Researcher: The target is Activity-regulated cytoskeleton associated protein 2 from Schizophora, possibly just one domain of it: MTQMSDEQFRIFIETIKSLGPIKEEPPSKGSFSNCTVRFSGQRDHDAVDEFINAVETYKEVEGISDKDALKGLPLLFKSIAVVWWKGVRRDAKTWSDALQLLRDHFSPTKPSYQIYMEIFETKQSYDEVIDSFICKQRALLAKLPEGRHDEETELDFIYGLMQPKYRESIPRHEVKTFRELLDRGRTVERTRH

The starting design is a 63-residue minibinder: MSERDLSDELADYIVDAFQRIILEAYNAGKPNPSNPDGSPEGIEDAIEAAFELYRKLREQRRS

Structure prediction before any mutation:
């Protein structure tokens, strides 16, 4: 057995100190301790999506590893979400698992009829710029199953919900794409100023 | 009559027909526990009927 003298040990320790602690332990970044985002267990696709997006953004900005994020995730839960997490945490082996479990339980896909009701209740407001309206409507349409409607159909829906002042200046047959509709709507807005 | 008038008529029809058909089916139907999402009885048939009529009208616009 090779023996190390007290002096050799001290030199070894001093060497490690001069090398190891040079990298300041990553200061406090890597936890959700200062995160103000909370989730109370709303069973709502938009609420869950907003929570997950905020958490993922915070995790990325603060450099939190998947392992540490998984450990710290319960700090962001309140109310029903706390009770839920106690029941499922054993099944969440990865960060991705935890997010999927969260979506599966709290973010049921809205029935298609509810999505259609939202689309057709959402007419362009009098002062709403065309970019805002089209973006809002396309977000609603994207909640439908992929491929449910082609672009022509989606354009027909959106065109019917536009303010009359745009429809008067943009004949439907002159636009074949959302890009064309946006360009024409922006021209209407410029001409009116 | 211009082609523009037919396109405007289709747009107005789509909004009115879909809103009326979906609302009527929702108000008339019972929640159906057998549907995974609990959607009212008959609402999917009403939506499909609205789309069938839309497609016929769109074919008229194209011709």
């Amino acid at each position: 057995m090779t023996q190390m003298s007290d002096e050799q040990f001290r030199i070894f320790i001093e060497t490690i100190k001069s090398l190891g602690p040079i990298k300041e332990e990553p200061p406090s970044k890597g936890s959700f301790s200062n995160c103000t985002v909370r989730f109370s267990g709303q069973r709502d696709h938009d609420a869950v999506d907003e929570f997950i997006n905020a958490v993922e953004t915070y995790k990325e900005v603060e450099g939190i590893s998947d392992k540490d994020a998984l450990k710290g995730l319960p700090l962001l839960f309140k109310s029903i979400a706390v009770v839920w997490w106690k029941g499922v945490r054993r099944d969440a082996k990865t960060w991705s698992d935890a997010l999927q479990l969260l979506r599966d339980h709290f973010s049921p896909t809205k029935p298609s009829y509810q999505i259609y009701m939202e689309i057709f209740e959402t007419k362009q407001s009098y002062d709403e710029v065309i970019d805002s309206f089209i973006c809002k409507q396309r977000a609603l349409l994207a909640k439908l199953p992929e491929g449910r409607h082609d672009e022509e159909t989606e354009l027909d829906f959106i065109y019917g919900l536009m303010q009359p002042k745009y429809r008067e200046s943009i004949p439907r047959h002159e636009v074949k794409t959302f890009r064309e509709l946006l360009d024409r709507g922006r021209t209407v807005e410029r001409t009116r100023h | 009559m211009s082609e523009r008038d037919l396109s405007d008529e289709l747009a107005d029809y789509i909004v009115d027909a879909f809103q009326r058909i979906i609302l009527e089916a929702y108000n008339a139907g019972k929640p159906n526990p057998s549907n995974p999402d609990g959607s009212p009885e008959g609402i999917e048939d009403a939506i499909e009927a609205a789309f069938e009529l839309y497609r016929k009208l769109r074919e008229q616009r194209r011709s």

How does it sit?

Modeller: Every structure and outcome here is a computed prediction, with no binding measurements behind it. The binder uses two helices joined by a loop. Its first helix lays Ala11, Ile14, Val15, Phe18 and Ile22 along a largely hydrophobic target surface that includes Tyr116, Met117, Phe120, Phe157, Tyr159 and Leu161. The loop and the start of the second helix cover target Tyr113. Further along, binder Arg58, Arg61 and Arg62 face an acidic patch formed by target Asp150, Glu152 and Asp156.

Researcher: How does the candidate L10Q/I22L/S39A/R58D fare?

Modeller: It ranks far lower than the start, with no reliable pose. In the starting design, binder Arg58 forms salt bridges with target Asp150 and Glu152 and hydrogen bonds to Thr153. Aspartate would put a negative charge beside those acids, a plausible cause. But the other swaps alter Leu10 near target Asp156, Ile22 against Tyr116 and Met117, and Ser39 against Tyr113, so the blame cannot be assigned.

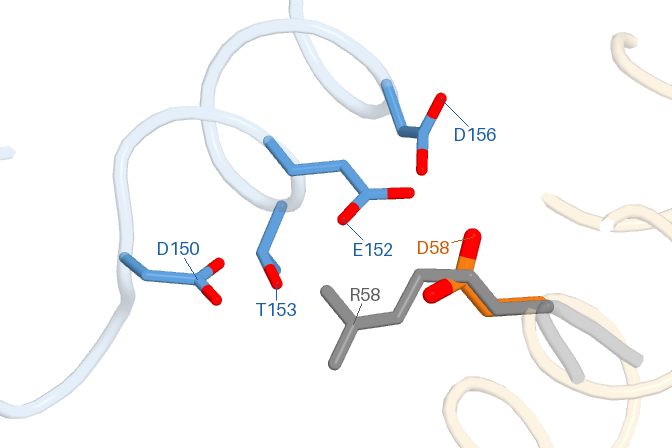
R58D laid onto the earlier pose near target Asp150, Glu152, Thr153 and Asp156, with the old side chain gray, the new one orange and target residues blue. Each close-up shows one of several predicted models, with close polar atoms joined by dashes; only those that persist from model to model count as bonds in the text.

Researcher: What about F18D, in the first helix?

Modeller: Computed binding goes down sharply, and the binder finds no convincing placement. Its Phe18 rests against the rings of target Phe120 and Phe157. Aspartate probably gives up that packing while asking a charge to shed water in an oily site.

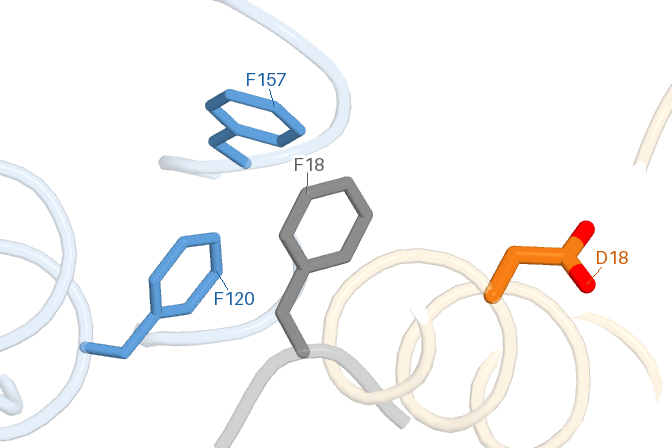
F18D overlaid on the earlier pose, with target Phe120 and Phe157.

Researcher: And F18M?

Modeller: That ranks better, and becomes the parent sequence, the design that further swaps build on. Binder Met18 keeps the contact with target Phe120 and trades Phe157 for Tyr116. Methionine is hydrophobic but flexible, so it may fit among these rings more easily than phenylalanine. Contacts shift along the helix too: binder Asp8 gains a hydrogen bond to the backbone of target Arg172, while Tyr26 leaves target Tyr113.

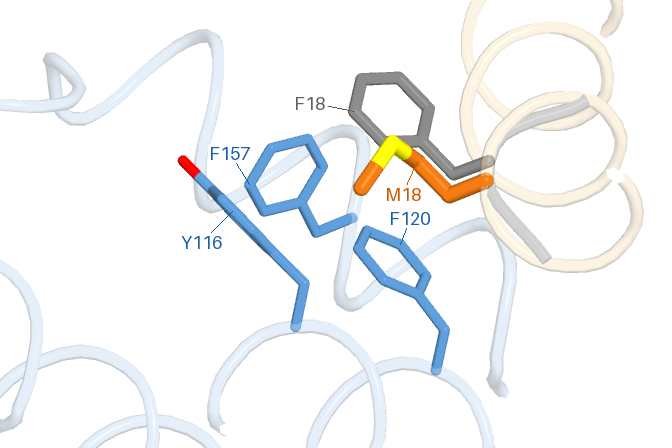
F18M with target Tyr116, Phe120 and Phe157.

Researcher: What does D8Y/I22T/D37S/P40I do?

Modeller: It scores below the parent sequence. Binder Tyr8 lies against target Tyr159 and Arg167, but lacks the hydrogen bonds Asp8 makes to Tyr159 and the Arg172 backbone. In the loop, Ser37 loses touch with target Pro111, while Ile40 still meets Tyr113. Binder Thr22 keeps target Met117 and adds Tyr116. The missing hydrogen bonds may matter, though no swap is isolated here.

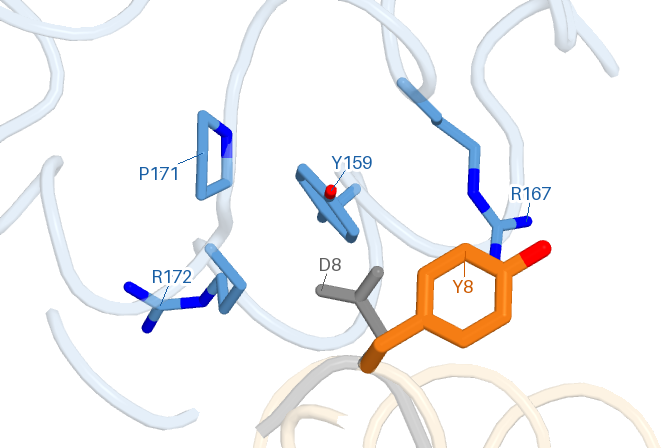
D8Y with target Tyr159, Arg167, Pro171 and Arg172.

Researcher: How about Y26R, late in the first helix?

Modeller: Computed binding goes up, and the swap joins F18M in the parent sequence. Binder Tyr26 leans on target Met117. Arginine preserves that contact and adds a salt bridge to Glu121. The likely advantage is that its long stem can pack while its charged tip reaches the neighboring acid.

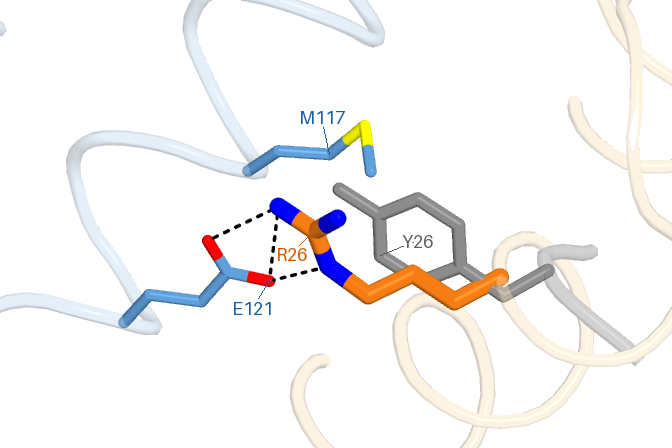
Y26R with target Met117 and Glu121.

Researcher: What happens with I43L, in the second helix?

Modeller: The ranking is essentially unchanged, so the parent sequence keeps isoleucine. Both side chains sit against target Tyr113, which suggests that its ring accepts either shape of similarly sized hydrocarbon.

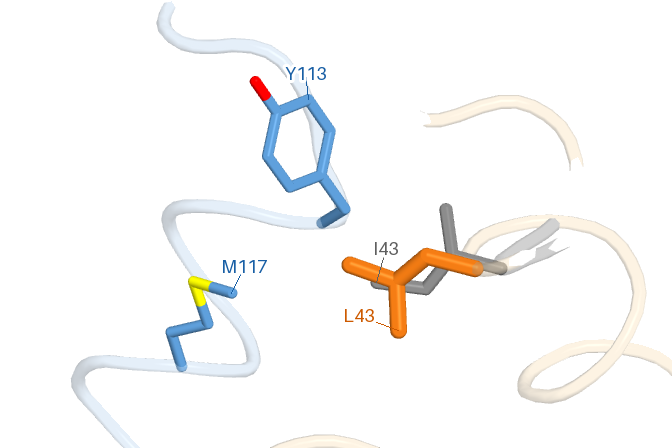
I43L with target Tyr113 and Met117.

Researcher: And A11M, in the first helix?

Modeller: It ranks much worse. Binder Ala11 nestles against target Asp156 and Tyr159. Methionine keeps those contacts and reaches Arg172, but binder Asp8 loses its packing on target Tyr159 and its hydrogen bond to the Arg172 backbone, and Ser7 leaves target His173. The extra bulk seems to disturb the seating of the helix, costing its neighbors more than it gains.

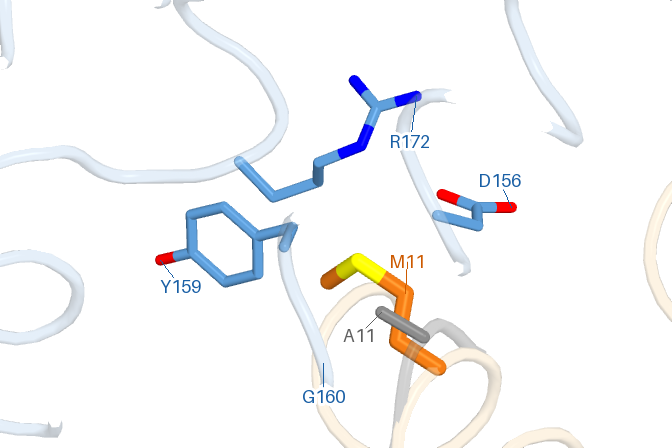
A11M with target Asp156, Tyr159, Gly160 and Arg172.

Researcher: What does P40G do in the loop?

Modeller: It is predicted to be harmless, with no real gain, and is not kept. Glycine gives up proline's contact with target Tyr113, and binder Asp37 and Ser39 lose their contacts with target Pro111 and Tyr113. These loop contacts apparently contribute little.

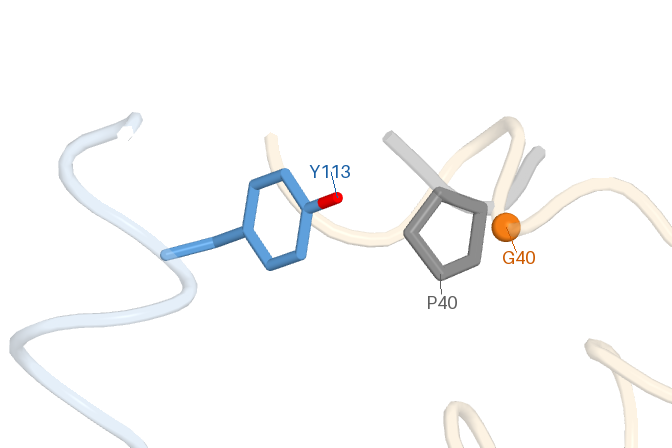
P40G with target Tyr113.

Researcher: How does E3R compare, near the amino terminus?

Modeller: It scores level with the parent sequence, which stays as it is. Binder Glu3 has no lasting contact with the target, and arginine only grazes His173. Reversing a charge so far out on the rim seems to matter little.

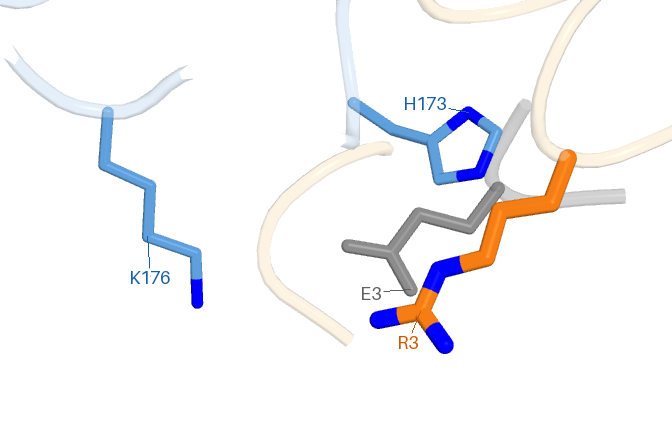
E3R with target His173 and Lys176.

Researcher: What about S2T/I22V/L23A/F51L?

Modeller: This candidate ranks higher, and all its swaps enter the parent sequence. Binder positions 2 and 23 make no stable target contact before or after. Val22 retains target Met117 and Phe120 but drops Glu121, and Leu51 retains target His149 and Phe157 but drops Tyr116. Binder Arg61 loses a salt bridge to target Asp156, along with an unfavorable approach to Arg172. Smaller hydrophobic side chains may let the helices settle more comfortably, but the contacts do not clearly explain the gain, and no single swap earns the credit.

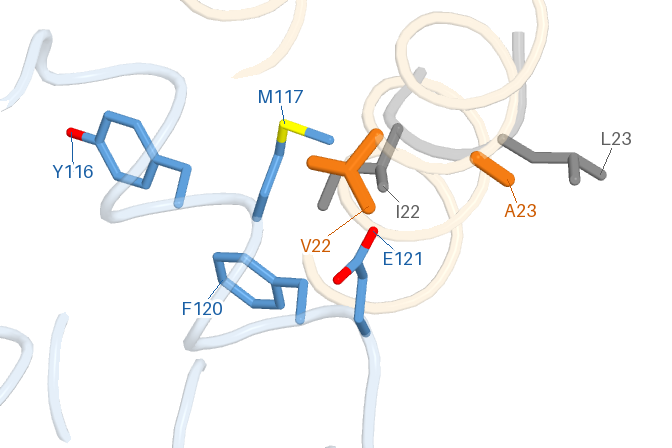
I22V and L23A with target Tyr116, Met117, Phe120 and Glu121.

Researcher: How does M18W fare?

Modeller: It is predicted to be very harmful, leaving no trustworthy pose. Binder Met18 fits against target Tyr116 and Phe120, where tryptophan's rigid double ring is probably too large. Taken with aspartate and phenylalanine, this suggests a site that needs hydrophobic character but has limited room.

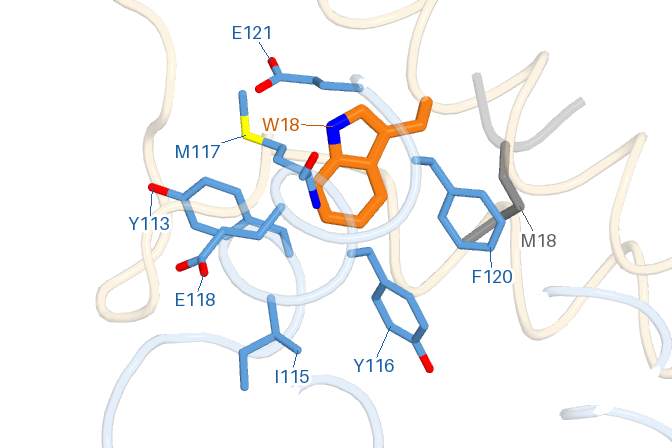
M18W laid onto the earlier pose, with target residues including Tyr116, Met117 and Phe120.

Researcher: And R4K/D8E/I14F/V22E?

Modeller: It scores far below the parent sequence, and its placement is uncertain. In the parent, binder Arg4 touches target His173, Asp8 engages Tyr159 and the Arg172 backbone, Ile14 meets Phe157, and Val22 covers Met117 and Phe120. The first two swaps conserve charge, whereas Phe14 adds bulk and Glu22 brings an acid to a hydrophobic patch. Those last two are the likelier culprits, though their effects cannot be separated.

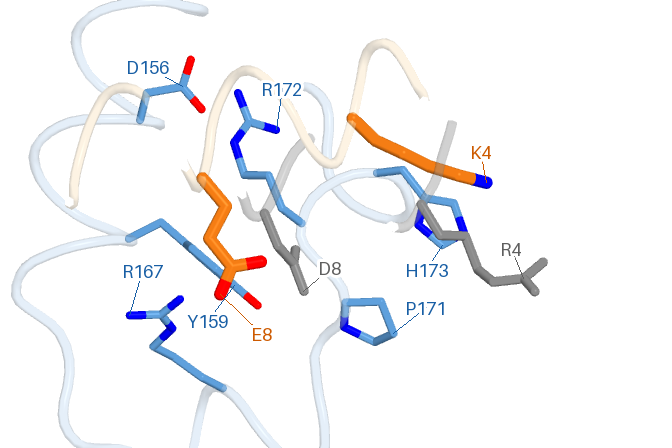
D8E and R4K overlaid on the earlier pose, with target Asp156, Tyr159, Arg167, Pro171, Arg172 and His173.

Researcher: What comes of A11I/D12T/V22E/E48K?

Modeller: Computed binding goes down steeply, and the binder adopts a different pose. Its residue 11 moves from target Asp156 to Phe120, Phe157, Gly160 and Leu161. Binder Thr12 and Lys48 lose the salt bridges that Asp12 and Glu48 make to target Arg167 and Arg148. Glu22 only brushes target Met117, where valine also covers Phe120. Crowding, lost charge pairs and weaker packing could all contribute.

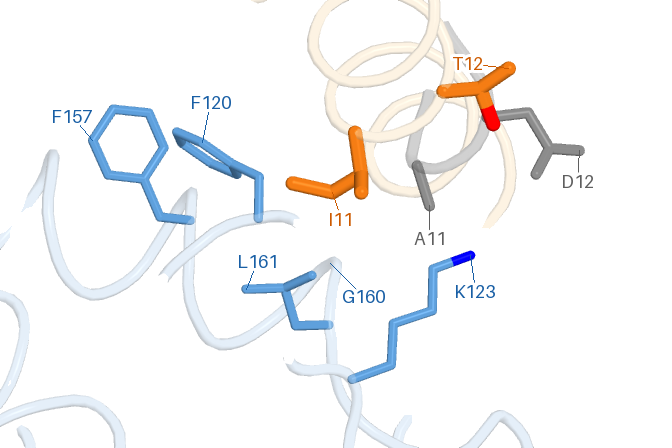
A11I and D12T, with the old binder laid onto the new pose, near target Phe120, Lys123, Phe157, Gly160 and Leu161.

Researcher: What about I14V, in the first helix?

Modeller: It ranks about the same and is not carried forward. Valine, one carbon smaller, still touches target Phe157, so isoleucine's extra reach appears unnecessary.

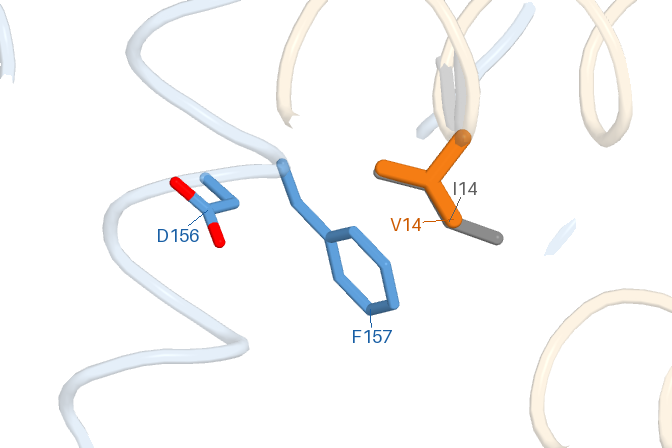
I14V with target Asp156 and Phe157.

Researcher: And K56A, in the second helix?

Modeller: Computed binding holds steady, and the parent sequence keeps lysine. Neither side chain engages the target, and alanine suits a helix, so there is probably little to disturb.

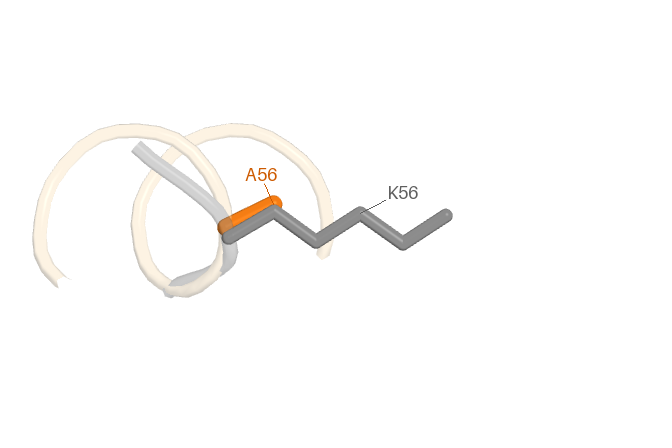
K56A, with no target residue close enough to be drawn.

Researcher: How does P40G do on the present parent sequence?

Modeller: Again it ranks neither higher nor lower, and proline stays. Glycine merely skims target Tyr113, where proline lies against it, and binder Arg26 loses contact with target Met117. In both backgrounds the proline looks dispensable.

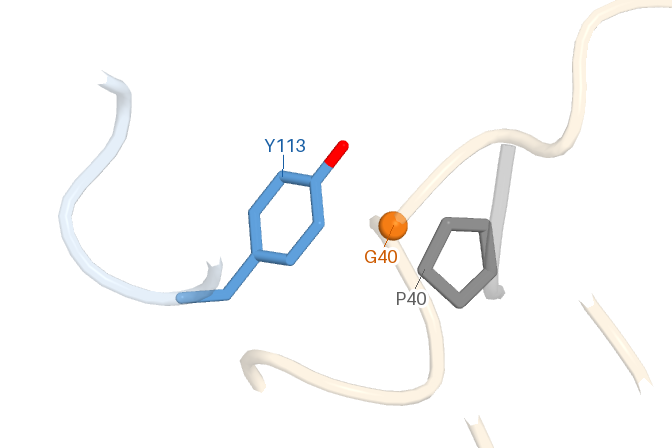
P40G beside target Tyr113.

Researcher: What does A11L do?

Modeller: It ranks worse, so alanine stays. Binder Leu11 keeps target Asp156 and adds Tyr159, and Arg26 gains packing against target Glu121. However, binder Ser7 loses target His173 and Val15 loses Phe157. As with methionine, a larger side chain here appears to unsettle the contacts around it.

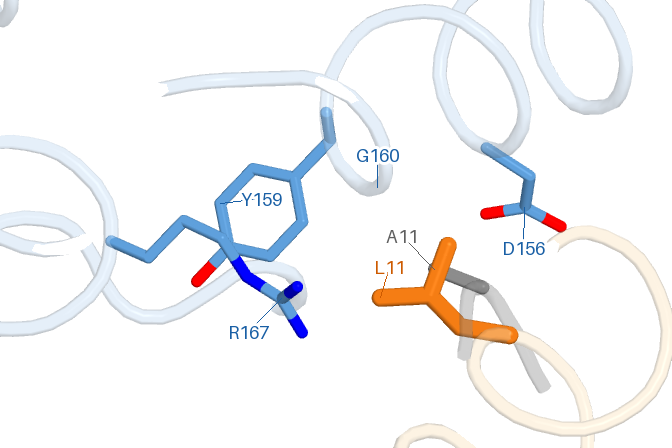
A11L with target Asp156, Tyr159, Gly160 and Arg167.

Researcher: Which design comes out best overall?

Modeller: The one carrying S2T/F18M/I22V/L23A/Y26R/F51L, which ranks far above the start and has a confidently predicted interface: MTERDLSDELADYIVDAMQRIVAEARNAGKPNPSNPDGSPEGIEDAIEAALELYRKLREQRRS

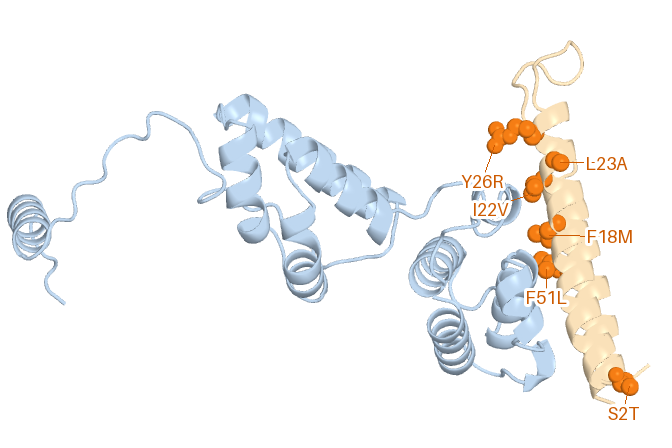
The whole final complex, with the target pale blue, the binder pale orange and side chains that differ from the start as orange spheres.

Researcher: So what does this target want from a binder?

Modeller: The predictions favor a hydrophobic center of modest side chains. Binder Ile14 or Val14, Val15, Met18, Val22 and Leu51 cover the surface around target Tyr116, Met117, Phe120 and Phe157, while isoleucine or leucine at 43 joins Ile47 against Tyr113. The clearest preferences are flexible methionine at 18 and small alanine at 11.

Around that center, they favor complementary polar groups, most directly binder Arg26 facing target Glu121. The best design also pairs Asp12 with target Arg167, Glu48 with Arg148, and Arg58, Arg61 and Arg62 with the acidic patch around Glu152. Its Asp8 hydrogen bonds to the target's Arg172 backbone, and Tyr54 to Asp156. None of these other pairings is tested alone. Binder positions 3, 40 and 56 appear tolerant.

The predictions argue against bulk at 11 and against aspartate or tryptophan at 18. Acids at 22 or 58 also look risky, though that evidence comes only from combined swaps.